# Minibinder mutations against a TAXI family TRAP transporter subunit

The surface this minibinder covered combined a helix bearing aromatic side chains, the open edge of a beta strand, a small nonpolar patch and a few charged residues. It belonged to the solute-binding subunit of a bacterial TAXI family TRAP transporter. The binder, 65 residues long, met it with three strands and a helix.

Target sequence: MSKRRLLALSLLGAAAALLPGHSPYRQWYVYRATHLVVVTDEARPGALAIASAVASAIAARWPQTKAVPAAARSPVEVVKLLSTGQLQVGLLPAAEALEALEGRGRFAEEDKVPLRALAVLGGDLLVVLEGCARQRAYDIAQALVESREKGPLAKKRSLQGPAPIPFHPGALDYFEGRTAAKEG

Starting binder sequence: SDGYTYEVDLERDEETAKSISQLFRVDPQGHREEIAFHIGRIDTPDAEGKRNGQHLIDELRAAAQ

A model of the two together, with the target as the first chain:
């Protein structure tokens, strides 16, 4: 339940309990708080399938994330959803991730967005903001690597391949063989 | 052919100015599982929101082949 809905229900407890059809978990802001959404651009063929495979790999390893894919209207919208904090994980072509990081091209009217890579997926990067928790980035990288043997990402190329933007430190912790994310 | 049906529910979120097409997979017993979302403009007409959702369903099913 969202904090706002919980507080309202607490103040109006008996009345709220008598309102059938009231479902705080169907509202977008509540859903975003309870699910790890992997968002990508609807215009790119195959991008949603990759986002779906990523979400499936995360949810299989970490069921509490309830990871699901989403399609947004454009790469600028994907970046905006991340930079405004509405969603936390995106899938972008590597070149566009660099442009967003540098505030160039179609992202020139956005502030520079501090994207960090969690994984390389062909010509795409799975990205988060720099401020993503180190343990979260570690756990996502772990789920993706484990999925390469069996599961939705089986036979994908190296997840650690070269990327034009920095990797998140938590992902690097996993790729470097650490058994837990480093502090800080 | 897989025994499942698919449904699209529409939601409009004023706070973020979005139209959300929520995609569900429904098993033969009627249980619904949320499988994906489409995030559009809040002024997206309902018919368009349904088509956006159906298109995503089609893409995900084709990718699963």
């Amino acid at each position: 339940m969202s904090k706002r809905r919980l507080l309202a229900l607490s103040l109006l407890g008996a009345a709220a309990a008598l309102l059938p059809g009231h479902s705080p978990y169907r509202q977008w802001y509540v859903y975003r708080a309870t699910h790890l959404v992997v968002v990508t651009d609807e215009a790119r063929p195959g991008a949603l399938a990759i986002a779906s495979a990523v979400a499936s790999a995360i949810a299989a390893r970490w069921p509490q994330t309830k990871a699901v894919p989403a399609a947004a209207r454009s790469p600028v919208e994907v970046v905006k959803l991340l930079s405004t904090g509405q969603l936390q994980v995106g899938l972008l072509p590597a070149a566009e991730a660099l442009e967003a990081l540098e505030g160039r091209g179609r992202f020139a009217e956005e502030d520079k967005v501090p994207l960090r890579a969690l994984a390389v997926l062909g010509g795409d990067l799975l990205v988060v903001l720099e401020g993503c928790a180190r343990q979260r980035a570690y756990d996502i990288a772990q789920a993706l690597v484990e999925s390469r043997e069996k599961g939705p990402l089986a036979k994908k190329r190296s997840l650690q391949g070269p990327a034009p933007i920095p990797f998140h430190p938590g992902a690097l912790d996993y790729f470097e063989g650490r058994t837990a994310a480093k502090e800080g | 052919s897989d025994g499942y049906t698919y449904e699209v529910d529409l939601e409009r979120d004023e706070e973020t100015a979005k139209s959300i097409s929520q995609l569900f997979r429904v098993d033969p017993q009627g249980h619904r599982e949320e499988i994906a979302f489409h995030i559009g403009r809040i002024d997206t007409p309902d018919a368009e929101g349904k088509r956006n959702g159906q298109h995503l369903i089609d893409e995900l099913r084709a990718a699963a082949q």

Every structure and change in binding described here was computed from modelled interfaces, and none was measured.

In the starting design, the binder's third strand made backbone hydrogen bonds to target Pro69 and Ala71. Side chains from its sheet gathered around target Trp28 and Tyr31, while its helix rested on target Leu48. Each mutant was built from, and compared with, the best design so far, called the reference. All mutations were in the binder.

1. I20Y and F37V changed two residues that lay against target Trp28, with Phe37 also reaching target Tyr31, Val68 and Ala70. The mutant ranked far lower than the starting design, and no reliable complex emerged. Valine may have left a gap that the tyrosine could not fill, though either mutation could have been responsible.

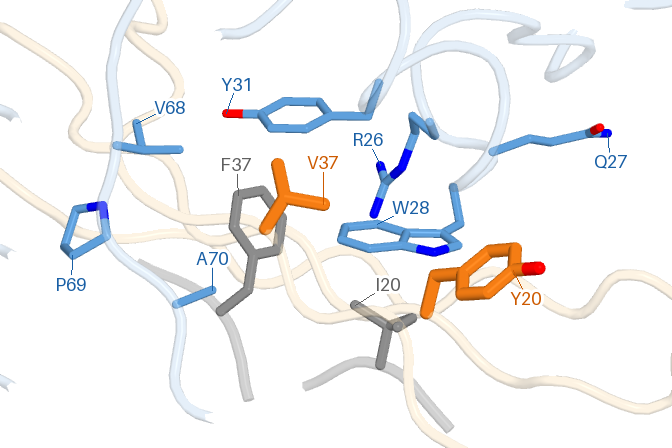
F37V and I20Y overlaid on the reference pose near target Trp28 and Tyr31, with old side chains in gray, new ones in orange and target residues in blue. Only one of the repeated predictions is pictured each time, with dashes for its possible hydrogen bonds; the description keeps to bonds found in a majority of the models.

2. H38Y replaced a histidine that hydrogen-bonded to target Glu42, and G40A added a methyl group to a glycine that grazed target Arg73. Together they were predicted to be very harmful. The binder could not be placed with confidence. Tyrosine may have been too long to reproduce the hydrogen bond, or alanine may have crowded the strand.

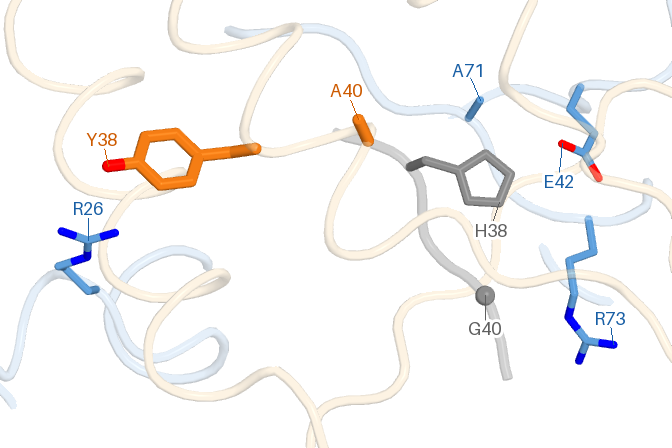
H38Y and G40A on the reference pose, with target Glu42, Ala71 and Arg73.

3. I20D and F37L altered the isoleucine beside target Trp28 and the ring that touched both Trp28 and Tyr31. This mutant was predicted to bind much more weakly, and its pose was uncertain. Burying a carboxylate against tryptophan costs it favorable contact with water, which made aspartate a plausible culprit, although the effect of leucine could not be separated.

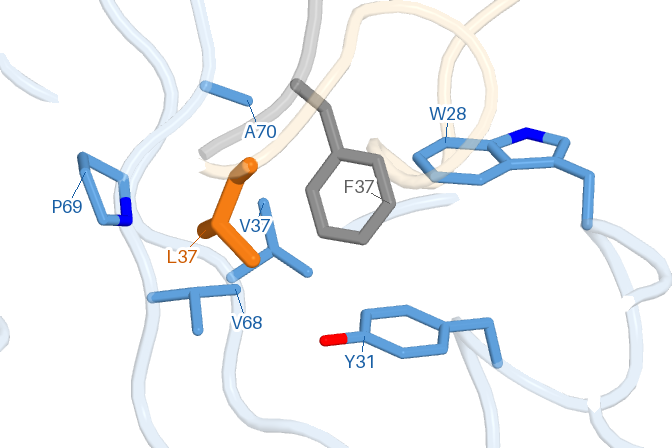
F37L on the reference pose, among target Trp28, Tyr31 and Val68.

4. E11I removed a glutamate that touched target Gln27 and Trp28 and hydrogen-bonded to the Trp28 backbone, while I39V shortened another neighbor of Trp28. The pair was predicted to be neutral, so the reference stayed. Binder Ile11 lay against target Gln27 and Tyr31, and binder Val39 kept Trp28 and the backbone pairing with target Ala71 while adding target Leu81. Elsewhere, binder Thr16 reached Trp28 and binder Phe37 reached target Val37. The new packing may have offset the lost hydrogen bond.

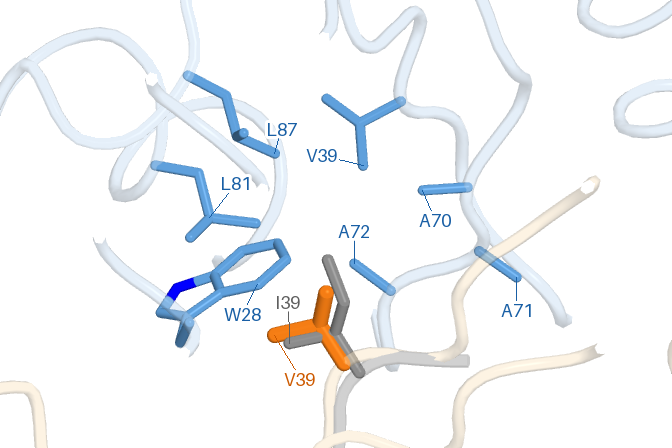
I39V with target Trp28, Ala71 and Leu81.

5. D13I and E15Q each removed a negative charge, one from an aspartate resting on target Trp28 and the other from a loop glutamate with no steady target contact. The combination was expected to hurt badly. No dependable pose was found, and the contacts did not explain why, since isoleucine would ordinarily suit a tryptophan neighbor.

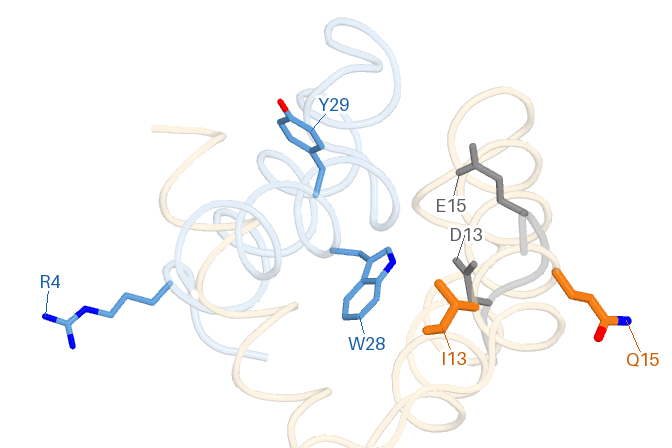
D13I and E15Q with target Arg4, Trp28 and Tyr29.

6. D9H changed a first-strand residue with no lasting hold on the target, and I35V trimmed one that only brushed target Val68 and Pro69. The result ranked far below the reference and had no trustworthy pose. Such slight contacts could not account for the drop, though the mutations may have disturbed the binder's own sheet.

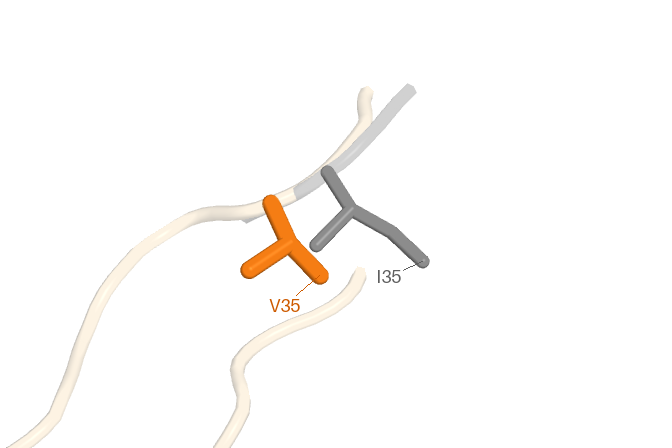
I35V on the reference pose, with no target residue near enough to draw.

7. T16I replaced a loop threonine touching target Gln86, and F37I replaced the ring lying against target Trp28, Tyr31, Val68 and Ala70. Much weaker binding was predicted, with no clear placement of the binder. One possibility was that the target's aromatic pair lost a partner ring and received nothing in its place.

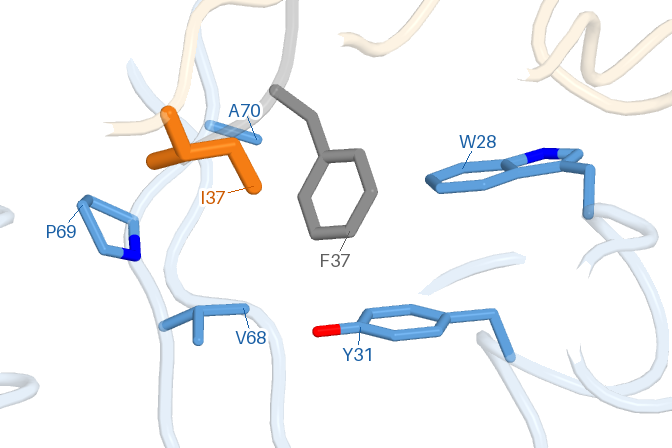
F37I on the reference pose, beside target Trp28, Tyr31 and Ala70.

8. T16N put a polar asparagine at the contact with target Gln86, while F37I again removed the ring beside target Trp28 and Tyr31. This pair was also predicted to be strongly deleterious, and the pose was unresolved. Similar outcomes with such different residues at binder position 16 cast suspicion on the shared F37I in this setting, although both mutants had also lost the threonine.

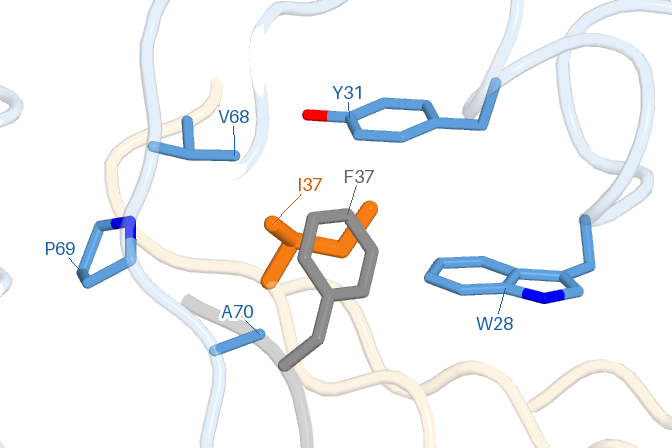
F37I on the reference pose, with target Trp28, Tyr31 and Val68.

9. R41P removed an arginine that lay against the like-charged target Arg73, and H55R changed a helix histidine with no steady target contact. The mutant was predicted to bind more tightly and became the reference, carrying both mutations forward. Binder Pro41 still touched Arg73, now without a positive charge, and binder Arg55 formed a salt bridge with target Glu42. Relief of repulsion, the added attraction or both could have explained the gain.

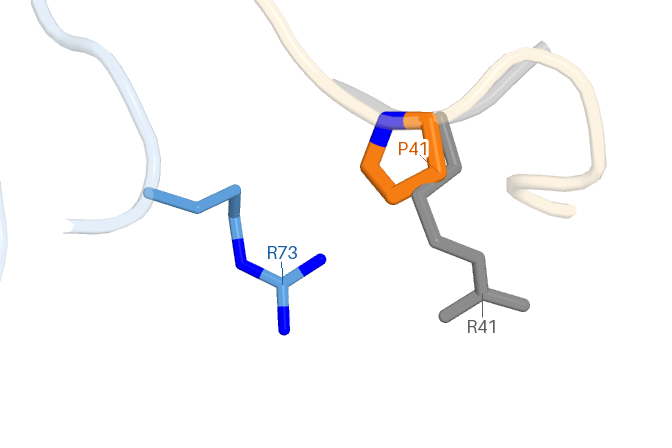
R41P beside target Arg73.

10. E15D shortened a loop residue that grazed target Tyr29 in the new reference, and F37R put a charge where the ring touched target Trp28, Tyr31 and Val68. The two were expected to hurt severely. No reliable complex was obtained. Arginine seemed the likelier cause, because its charged tip would be poorly accommodated in a largely nonpolar site.

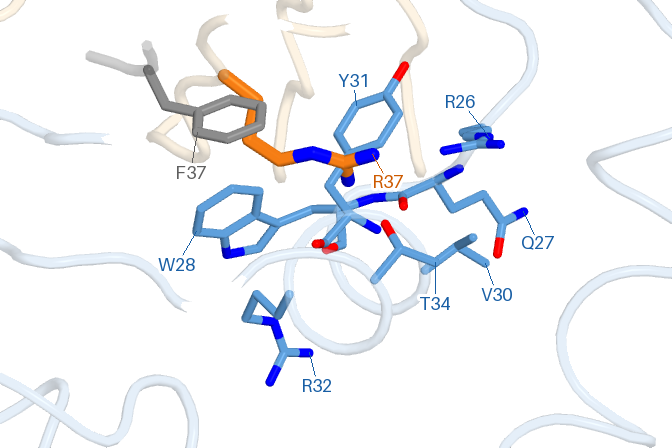
F37R on the reference pose, near target Trp28, Tyr31 and Arg32.

11. F37Q exchanged the same ring for an amide, and L60M changed a helix leucine resting on target Leu48. This mutant ranked much lower, with an uncertain pose. Methionine is a fairly conservative substitute for leucine, so the polar glutamine, a poor match for the target's aromatic rings, was the more probable problem.

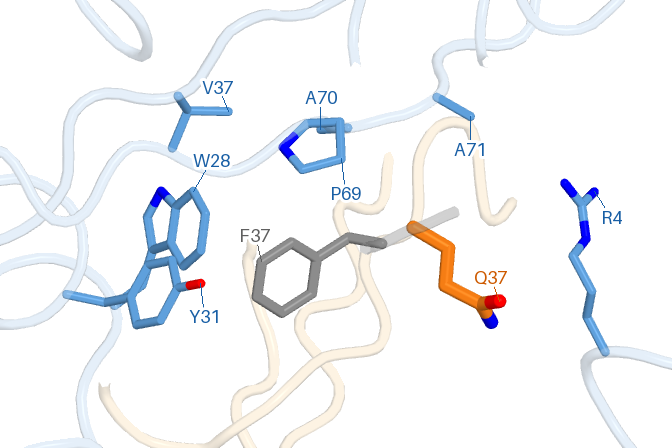
F37Q with target Trp28, Tyr31 and Pro69.

12. E15P placed proline in the loop that brushed target Tyr29, and A36L enlarged an alanine sitting against target Pro69. The prediction was for far weaker binding. The binder shifted: its Pro15 grazed target Arg26, its Leu36 touched target Leu48 as well as Pro69, and its Ile39 lost target Leu81. Leucine may have wedged the binder out of position despite its added contact, or proline may have reshaped the loop.

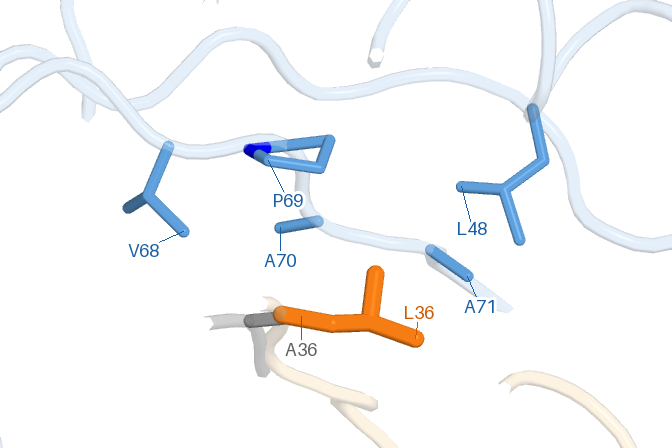
A36L with target Leu48 and Pro69.

13. D13V replaced the aspartate against target Trp28, and E34S shortened a glutamate in light contact with target His35 and Val68. The pair was predicted to be highly deleterious and gave no dependable pose. As in mutant 5, a branched nonpolar residue had replaced binder Asp13. That aspartate may have supported the adjoining loop, but it was never changed alone.

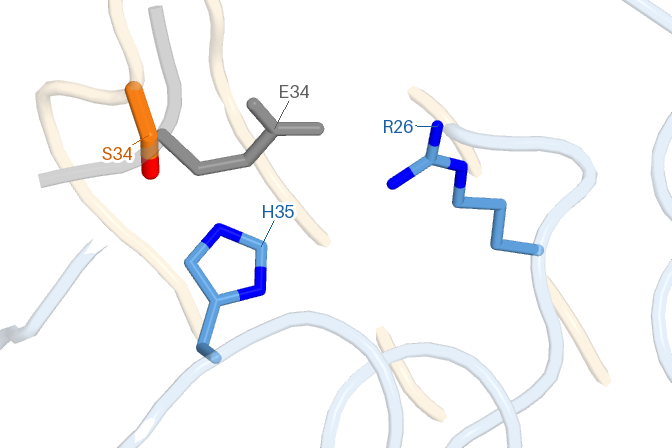
E34S on the reference pose, with target Arg26 and His35.

14. E34Q neutralized the glutamate near target His35 and Val68, while L56F enlarged a helix leucine nestled against target Leu48 and Ala71. The mutant ranked far lower. In its shifted pose neither new residue held a steady contact, and binder Gln22, Phe37 and Ile39 lost target Tyr31, Val68 and Leu81, respectively. The rigid ring may have been too bulky for the space leucine had occupied.

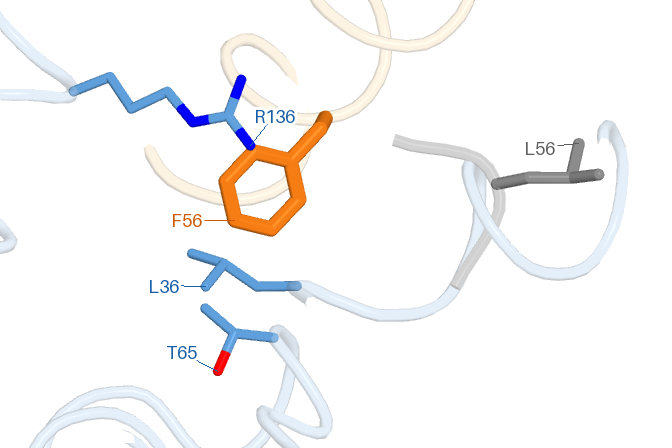
L56F with the reference binder overlaid on the mutant's pose, near target Leu36, Thr65 and Arg136.

15. D13Y put a ring in place of the aspartate on target Trp28, and H38A removed the histidine that hydrogen-bonded to target Glu42. These mutations were predicted to do considerable harm. The binder adopted a different pose, with its Tyr13 skimming target Leu12 and Gly13 and its Ala38 against target Ala70. Either original residue may have helped set the binder's orientation.

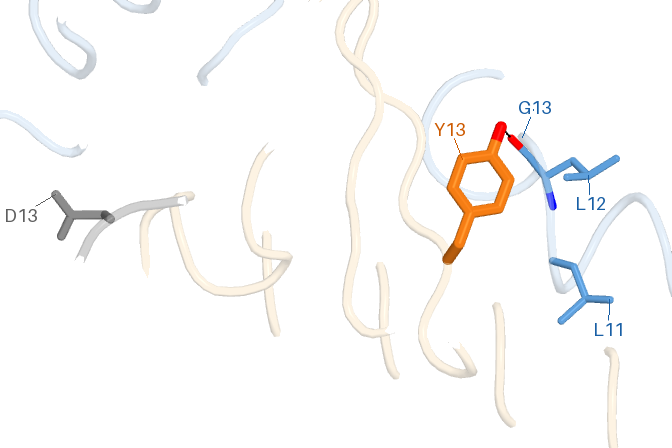
D13Y with the reference binder overlaid on the mutant's pose, near target Leu11, Leu12 and Gly13.

16. Q22G removed a side chain that hydrogen-bonded to and lay against target Tyr31, and I39F enlarged a residue touching target Trp28 and Leu81. Binding was predicted to be much weaker, and no convincing pose emerged. Glycine could have loosened the second strand while giving up the Tyr31 contact. Phenylalanine could also have overfilled a site that had accepted valine, straining the backbone pairing with target Ala71.

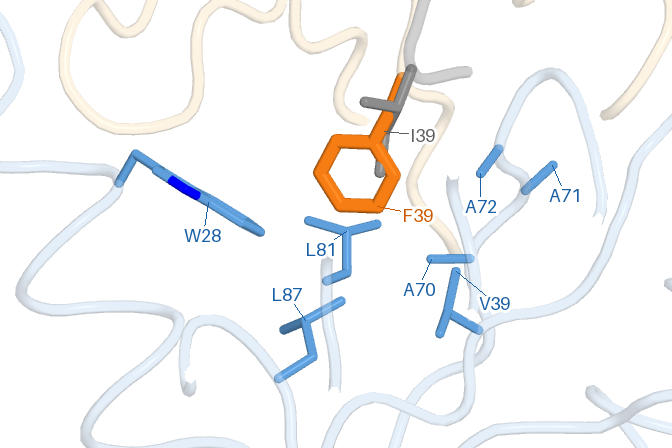
I39F among target Trp28, Leu81 and Leu87.

17. E34K reversed the charge near target His35 and Val68, and A36T added a branched side chain against target Pro69. This mutant fell far down the ranking and could not be placed reliably. Taken with mutant 12, it suggested limited room at binder position 36, though the charge reversal could equally have been to blame.

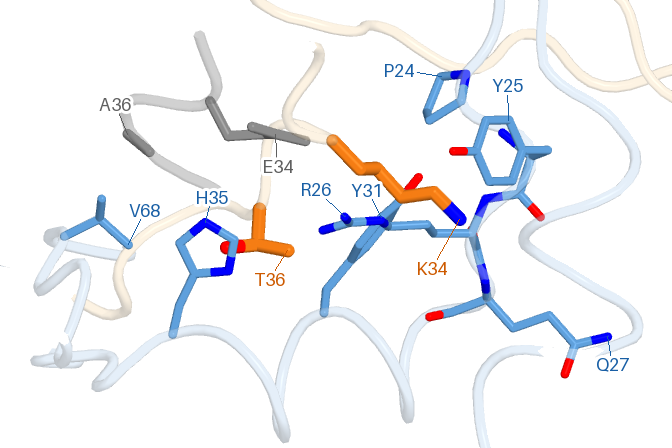
E34K and A36T on the reference pose, with target Tyr31, His35 and Val68.

18. Q22F replaced the glutamine that hydrogen-bonded to target Tyr31, and F37I replaced the ring touching target Trp28, Tyr31 and Val68. The pair was predicted to be beneficial, and this mutant became the reference. Binder Phe22 lay against both Trp28 and Tyr31, while binder Ile37 touched those rings and target Ala70 and kept the backbone pairing. Binder Glu34 gained a hydrogen bond to target His35. Binder Ile39 lost target Leu81, and binder His38 kept only its hydrogen bond to target Glu42. Since F37I had appeared in the low-ranking mutants 7 and 8, the new ring on the neighboring strand may have compensated for the old one. Those mutants also differed at binder positions 16, 41 and 55, however, so this remained an inference.

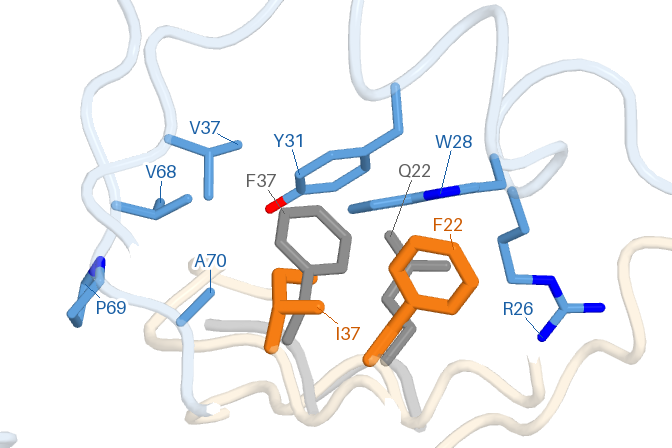
F37I and Q22F with target Trp28, Tyr31 and Ala70.

The best design overall was mutant 18, which carried Q22F, F37I, R41P and H55R. It ranked far higher than the starting design, and its interface was predicted with confidence.

Final binder sequence: SDGYTYEVDLERDEETAKSISFLFRVDPQGHREEIAIHIGPIDTPDAEGKRNGQRLIDELRAAAQ

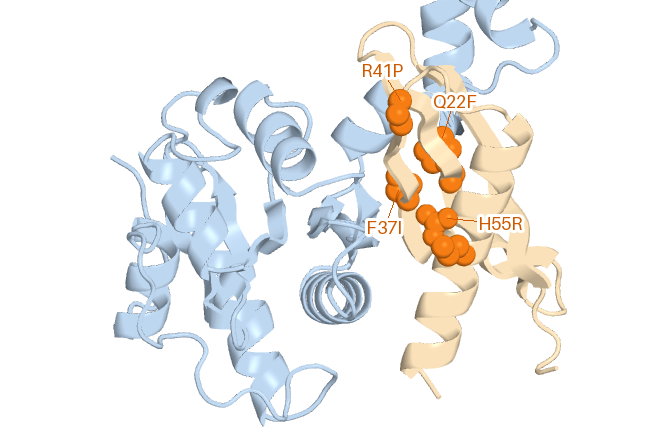
The whole final complex, with the target in pale blue, the binder in pale orange and the side chains that differ from the start as orange spheres.

The predictions favored a binder that paired its third strand with target Pro69 and Ala71 and covered target Trp28 and Tyr31 with nonpolar side chains. Binder positions 20, 22, 37 and 39 formed that core. Every design that held or improved its rank had isoleucine at 20, isoleucine or valine at 39, and a phenylalanine at either 22 or 37. Alongside them, the binder's small Ala36 fitted against target Pro69, and its Leu56 and Leu60 covered target Leu48.

Around the core, the predictions favored complementary polar groups: binder His38 and Arg55 facing target Glu42, and an uncharged residue at binder position 41 beside target Arg73. The best design also kept its Asp13 against target Trp28 and a salt bridge, never varied, from its Lys18 to target Glu77.

The changes to avoid, as the predictions suggested, were polar or charged residues at binder positions 20 and 37, loss of the ring at 37 without a suitable replacement nearby, extra bulk at 36, 39 or 56, and replacement of Asp13 or His38. Because every mutant carried two mutations, these preferences were better supported as combinations than as rules for single residues.